# Nanobody substitutions against a DUF3846 protein

The target is a DUF3846 domain-containing protein from Mammaliicoccus sciuri.

Target sequence: MTQVILYDNKTRTFSQVIIPQRDVPYEFMCELLNCEMIELVSLTNDIDIFVDENGLLKEFTDINVLQDLKTGFQHQMTGKMLFVTADEEDGSTVGLSDEQVKYIIDNVVIKTVPAHLFL

Starting nanobody, numbered sequentially along the chain: QWQLVESGGGLVQAGGSLRLSCTASGFTFNFYYMGWYRQTAGNEREWVAGIVPLTYAFYADSVKGRFTISRDNAKNTVYLQMNSLKPEDTAVYYCTAERASLLRRGDIYWGQGTPVTVSS

Predicted starting complex, target first:
């Protein structure tokens, strides 16, 4: 059983997604993110975030401000955000450990705001 | 139990300034998006300003350039500096706190409000 975390910018909520296999397939990530191509943004503690690669080229009405309160990392993204990690031996996308999930709960804040506030 | 206590409201002449304060307790202030809403009689509450934990701030168009939101995490306090006040800024101002996380689903905490009156 594999756990990943999805942030939904429309409901402004995190959810845990459980997958009955080790690996998180690329097509499944694209389905979760509702897009055709994904890009990776690295956080700390081997946590990776996938987002729509073309999100800023599409029409968007809001922007997610992600902040890591422990490291001071800040990034702005559109659309849904999928938190995963990679296997160190084969590089495949896999689910988060309990320690990585706790890190996200304790340190990561996302605020979704209307996009016009950035103009 | 959590608490948000606003202060600093009152009567001021148009063109004047006020500084609102809101002191929080009962939750970990540093993790919360803090904000201000305002409400005039007979209308719905209107968002005014907000500030994320690492101090990036956002403003409604009607107050941009006149109002400044800030926070002091050591004092669990958020401020709204209101300059160049207009009669249309007359409202009850509410402090808010919000955190979207895996364990909490976006509930907004509201203070009891502090009235501001701007005379012409």

All structures and binding effects here are predictions from modelled interfaces, not measurements.

## The binder's CDR1 and CDR2

The first step combines F31L in CDR1 with V52F in CDR2. The starting design has no reliable placement on the target, so the old residues' contacts are unknown. Does predicted binding get worse or better?

Far better, most likely, and this variant becomes the incumbent, the design on which further substitutions are made. Leu31 rests on the target's Leu69, while Phe52 lies against its strand residues Val65, Gln67, Lys111 and Val113. The ring plausibly covers a surface that valine cannot span, although neither substitution can be credited separately.

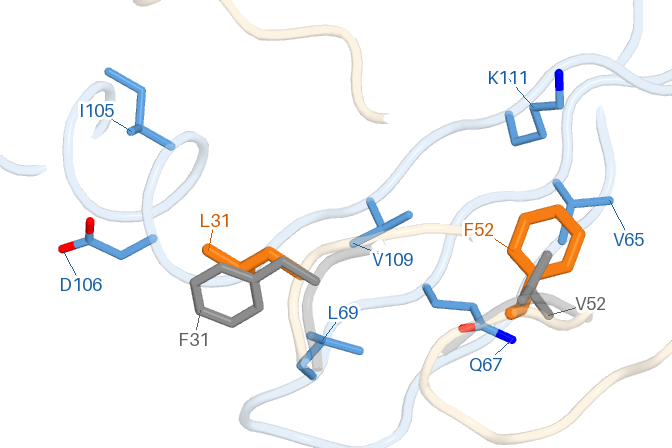
V52F and F31L, with old side chains gray, new ones orange, and target residues, including Val65, Gln67, Leu69 and Lys111, blue. Throughout, dashed lines are the polar contacts of just the one model drawn; some don't hold up in repeat predictions, and the text doesn't count them.

The binder's Phe58 touches target Leu117 and Phe118, and its Leu103, in CDR3, touches target Ile105. Assuming a variant with F58Y and L103I were built, would it beat the incumbent?

Probably not; it is predicted to fall far short. Tyr58 trades Phe118 for target Val113, and Ile103 makes no lasting contact. Elsewhere, losses include the hydrogen bond from binder Arg99 to the target's Val108 backbone. Either the added hydroxyl or the altered branching could disturb the hydrophobic fit.

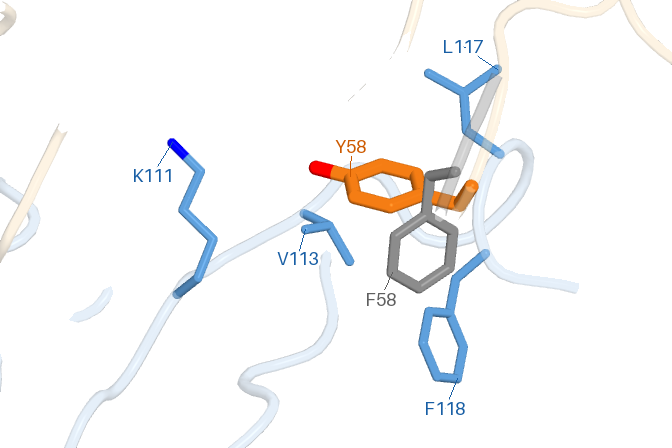
F58Y beside target Lys111, Val113, Leu117 and Phe118.

Binder Tyr56 shares target Phe118 with binder Phe58. If we introduced Y56P with F58Y, should we expect improvement?

No, expect a large decline. Tyr58 keeps both of phenylalanine's partners, but Pro56 only grazes target Gln67 and Gln74. Binder Thr55 gains a backbone hydrogen bond to Gln67, while binder Leu54 leaves Gln74. Proline may reshape CDR2, though the tyrosine could also be responsible.

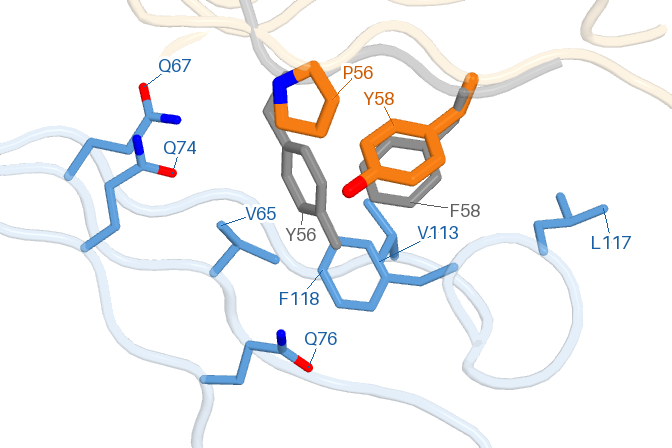
Y56P and F58Y with target residues including Gln67, Gln74, Leu117 and Phe118.

How does F58V alone, which removes the ring lying against the target's helical Leu117 and Phe118, change affinity?

It is predicted to lower it sharply. Val58 reaches only Phe118. The binder's Phe52, Leu54 and Arg99 also lose their respective contacts with target Val113, Gln74 and Val108, suggesting that the ring helps seat the wider interface.

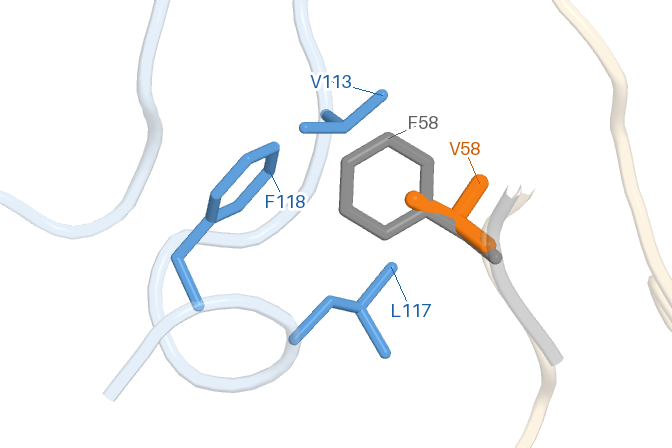
F58V beside target Val113, Leu117 and Phe118.

## Across the three binding loops

Arg105, in the binder's CDR3, merely brushes target Thr13. Is R105P harmful or helpful to the complex?

Helpful, by prediction, and it joins the incumbent. Pro105 has no persistent contact with the target, so contacts do not explain the gain. Proline restricts the backbone and might hold CDR3 in a suitable shape.

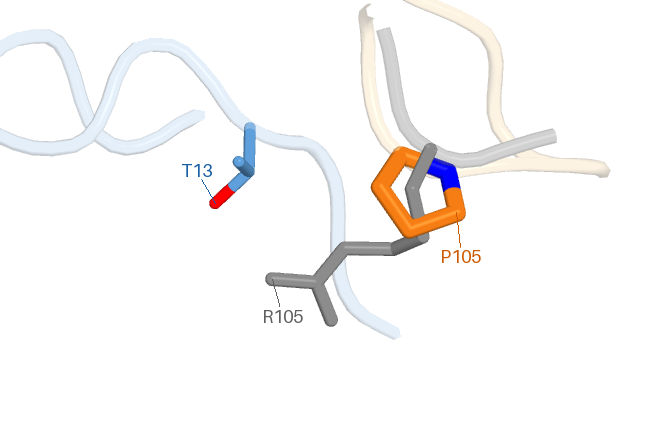
R105P near target Thr13.

The binder's Phe52 spans target Val65, Gln67, Lys111 and Val113. If F52I were made, would you call the result a stronger or weaker binder?

Much weaker, as modelled. Ile52 keeps these partners except Val113. Binder Leu31 and Glu98 stop packing against target Leu69 and Lys111, respectively, and the Arg99 bond to target Val108 disappears. Hydrophobicity alone seems insufficient here; the breadth of the ring probably matters.

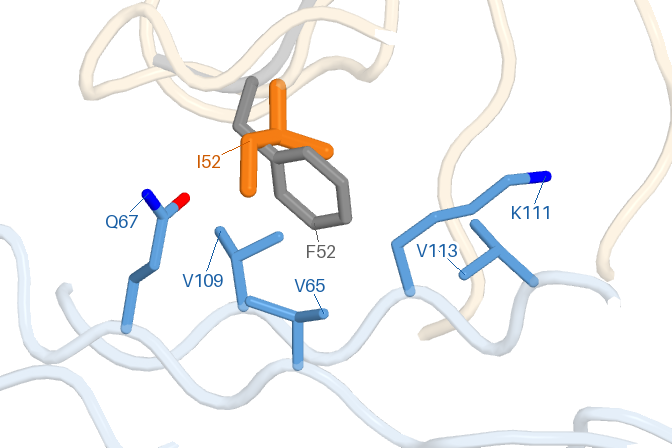
F52I among target Val65, Gln67, Val109, Lys111 and Val113.

Leu54 in CDR2 nestles among target Gln67, Leu69 and Gly72, with a backbone hydrogen bond to Gln67. Leu102 in CDR3 meets target Ile5, Phe14, Ser15 and Ile105. Does binding get worse or better with L54F plus L102K?

Much worse, the prediction says, and no dependable bound arrangement emerges. Phenylalanine may crowd its site, or lysine may bring charge into largely nonpolar surroundings; this step cannot separate the two.

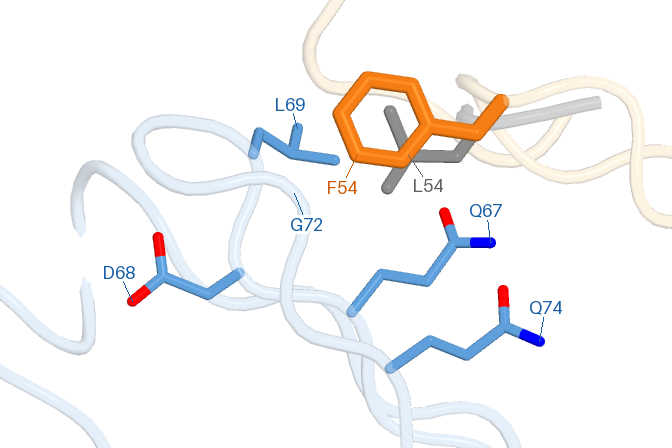
L54F with target Gln67, Asp68, Leu69, Gly72 and Gln74.

Tyr33 in CDR1 leans on target Lys111, and binder Phe58 still covers target Leu117 and Phe118. Would a variant built with Y33E and F58I beat the incumbent?

Probably not; its computed standing is far lower, and its position on the target is too uncertain to assign contacts. Losing either aromatic surface could be the cause. A negative charge offered to the lysine evidently does not rescue this pair.

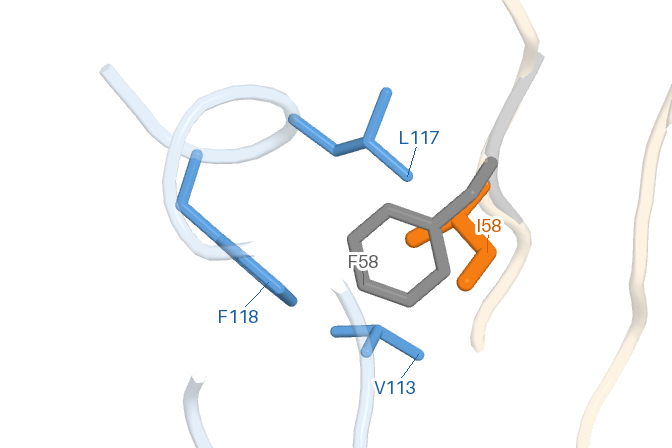
F58I near target Val113, Leu117 and Phe118.

Binder Leu31 sits against Leu69 in a target loop. If we introduced L31K, should we expect the binder to improve?

No, expect a decline. Lys31 still touches Leu69 and hydrogen-bonds to the target's Asp106 backbone, and binder Tyr56 picks up target Gln76. However, Arg99 loses its bond to target Val108. The new hydrogen bond may not repay that loss and the cost of drawing lysine out of water.

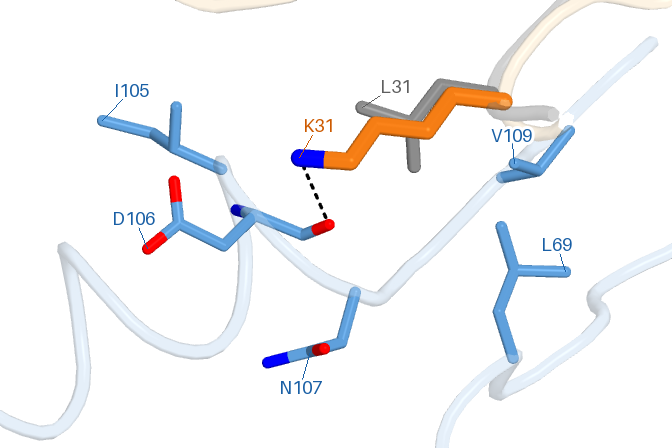
L31K with target residues including Leu69, Asp106 and Val109.

Ser101 in CDR3 makes only glancing contact with target Phe14. How does S101E change affinity?

Predicted affinity is about unchanged, so the incumbent keeps serine. Glu101 likewise skims Phe14. Binder Leu31 gains target Val109, and binder Thr55 and Arg99 add hydrogen bonds to target Gln74 and the Ile104 backbone, while Leu102 leaves target Ile5. Position 101 seems peripheral enough to tolerate a charge.

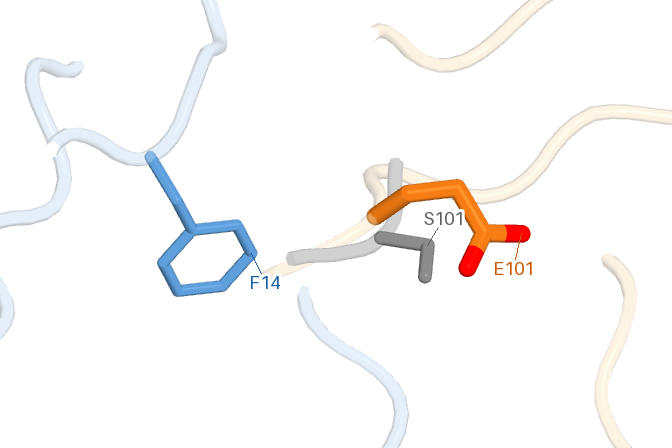
S101E beside target Phe14.

## Around the target's Lys111, Val109 and Phe14

Y33L replaces the CDR1 ring resting on target Lys111 with a branched aliphatic side chain. Is it harmful or helpful to the complex?

Very harmful, as computed. Leu33 retains the lysine contact, and binder Phe52 and Leu102 gain target Val109 and Ile104. Yet Arg99 loses its bond to target Val108, and binder Ala100 leaves target Phe14. A flat ring may lie along the lysine's carbon chain in a way leucine cannot copy.

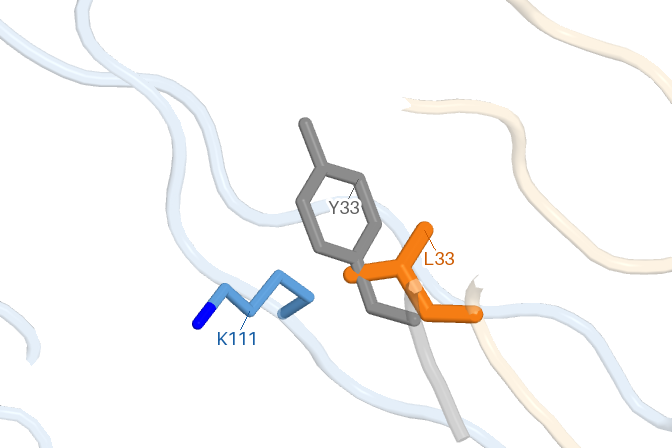
Y33L beside target Lys111.

In CDR2, Pro53 fits against target Leu69 and Val109, while Tyr59 scarcely reaches target Leu117. Would P53D with Y59L give a stronger or weaker binder?

A far weaker one is predicted, with no convincing placement on the target. Putting a carboxylate against hydrophobic residues, while giving up proline's rigidity, is a plausible cause, but Y59L may contribute.

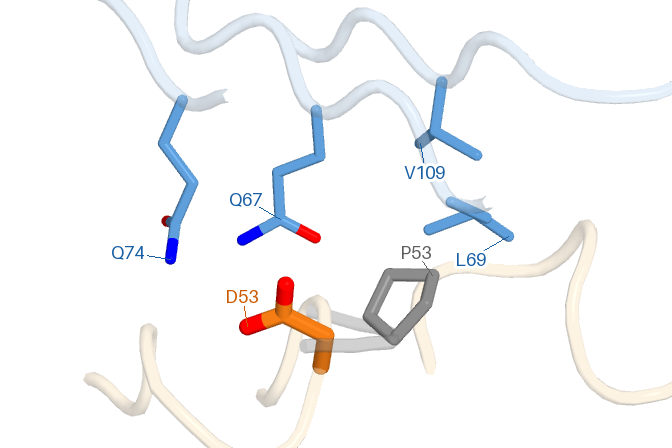
P53D, laid onto the earlier design's pose, with target Gln67, Leu69, Gln74 and Val109.

Ala100 in CDR3 touches target Phe14. Does predicted binding get worse or better with A100I?

Most likely neither, and alanine stays. Ile100 contacts target Arg12 as well as Phe14, and binder Thr55 gains a hydrogen bond to target Gln74, but binder Glu98 stops packing against target Lys111. There appears to be room for bulk, with gains and losses roughly cancelling.

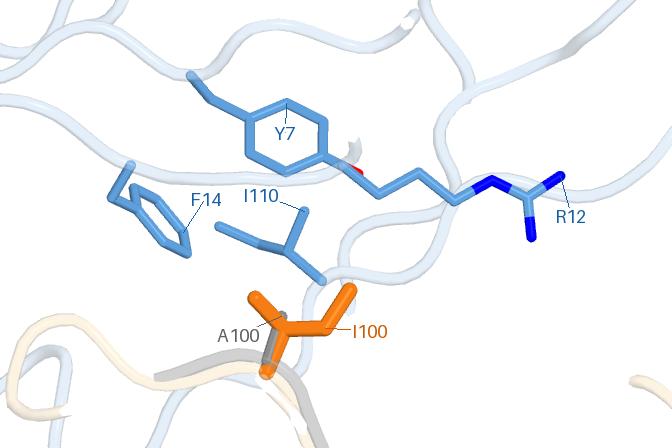
A100I among target Tyr7, Arg12, Phe14 and Ile110.

Y33T puts a small polar side chain where the binder's tyrosine meets target Lys111. Assuming this variant were built, would it beat the incumbent?

Probably not; it is expected to trail far behind, and it has no well-defined binding position. Together with the leucine result, this suggests that neither a hydroxyl nor a hydrophobic side chain is enough without tyrosine's ring and reach.

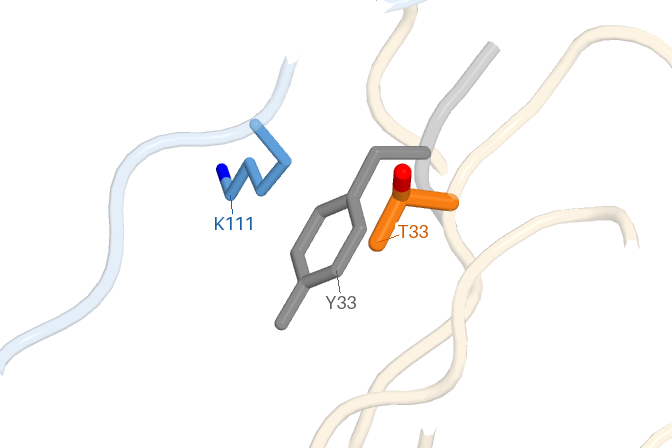
Y33T near target Lys111.

Glu98 in CDR3 lies against target Lys111 and forms a salt bridge with it. If we introduced E98Y, should we expect improvement?

No, expect a steep decline. Tyr98 still touches Lys111 and hydrogen-bonds to the target's Arg12 backbone, but the salt bridge is gone, as is the Arg99 bond to target Val108. Charge pairing is probably what this position contributes, and neutral tyrosine cannot supply it.

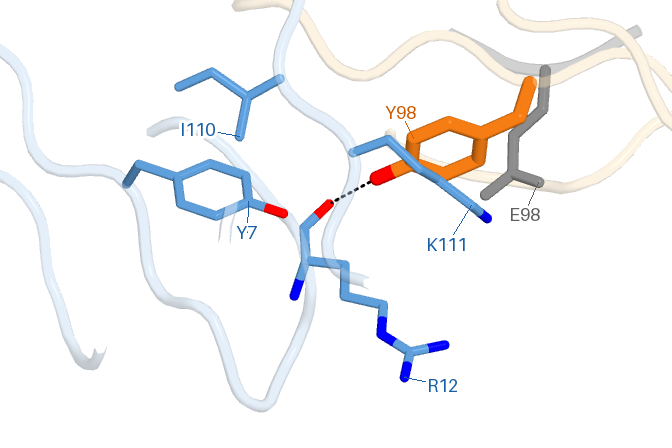
E98Y with target Tyr7, Arg12, Ile110 and Lys111.

## Beside the target's Val65 and Leu69

In the incumbent, Tyr56 of CDR2 contacts target Val65 and Phe118. How does Y56L change affinity?

It is predicted to raise it, and Y56L is carried forward. Leu56 keeps only Val65, so the gain does not come from additional partners. A smaller, wholly nonpolar side chain may fit more comfortably beside the valine.

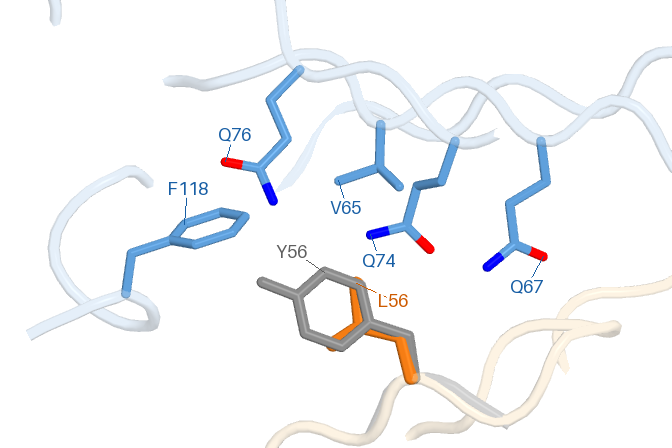
Y56L with target Val65, Gln67, Gln74, Gln76 and Phe118.

L31A trims the CDR1 side chain resting on target Leu69 to a methyl group. Is it harmful or helpful to the complex?

Harmful, according to the prediction, so leucine remains. Ala31 only brushes target Leu69 and Val109, and binder Arg99 shifts a hydrogen bond from the target's Val108 backbone to that of Asp106. Alanine is probably too short to preserve the hydrophobic contact.

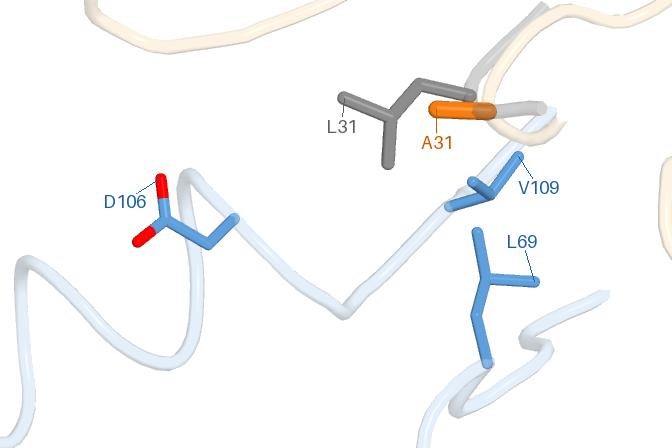
L31A beside target Leu69, Asp106 and Val109.

## The whole interface

The best design in the series carries F31L, V52F, Y56L and R105P. It ranks far above the start, and its interface is predicted with confidence.

Its sequence: QWQLVESGGGLVQAGGSLRLSCTASGFTFNLYYMGWYRQTAGNEREWVAGIFPLTLAFYADSVKGRFTISRDNAKNTVYLQMNSLKPEDTAVYYCTAERASLLRPGDIYWGQGTPVTVSS

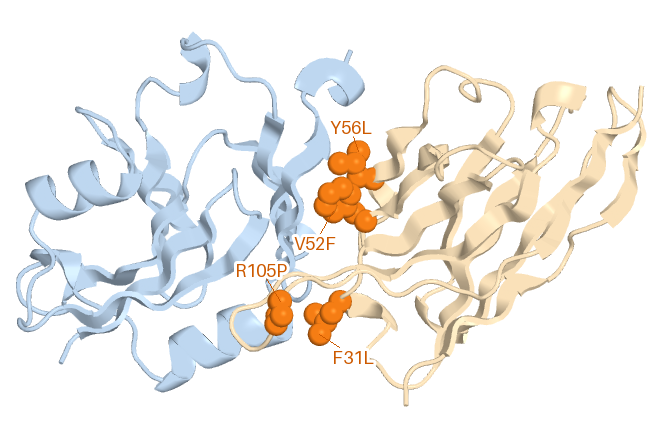
The final complex, with the target pale blue, the binder pale orange, and side chains that differ from the start as orange spheres.

The predictions favor a binder with a largely hydrophobic CDR2. Phe52 spreads over the target's strands around Val65 and Val113, and Phe58 covers its Leu117 and Phe118, with framework Trp47 also touching Leu117. Position 56 does better with leucine than tyrosine. In CDR1, leucine at 31 suits target Leu69 better than lysine or alanine does. Target Lys111 is best served by both the ring of Tyr33 and the negative charge of Glu98.

The binder's Pro53 and Leu54 also lie against target Leu69, and its Leu102 and Leu103 against target Ile105. Keeping them is favored, although they change only in paired substitutions. The hydrogen bond from Arg99 to the target's Val108 backbone vanishes in many poorer variants and looks worth preserving, though Arg99 itself is never varied. Proline is preferred to arginine at binder position 105, while A100I and S101E are tolerated without benefit.

The predictions argue against trading the rings at 33, 52 or 58 for smaller side chains, against removing the charge at 98 and, less certainly, against adding charge at 53 or 102.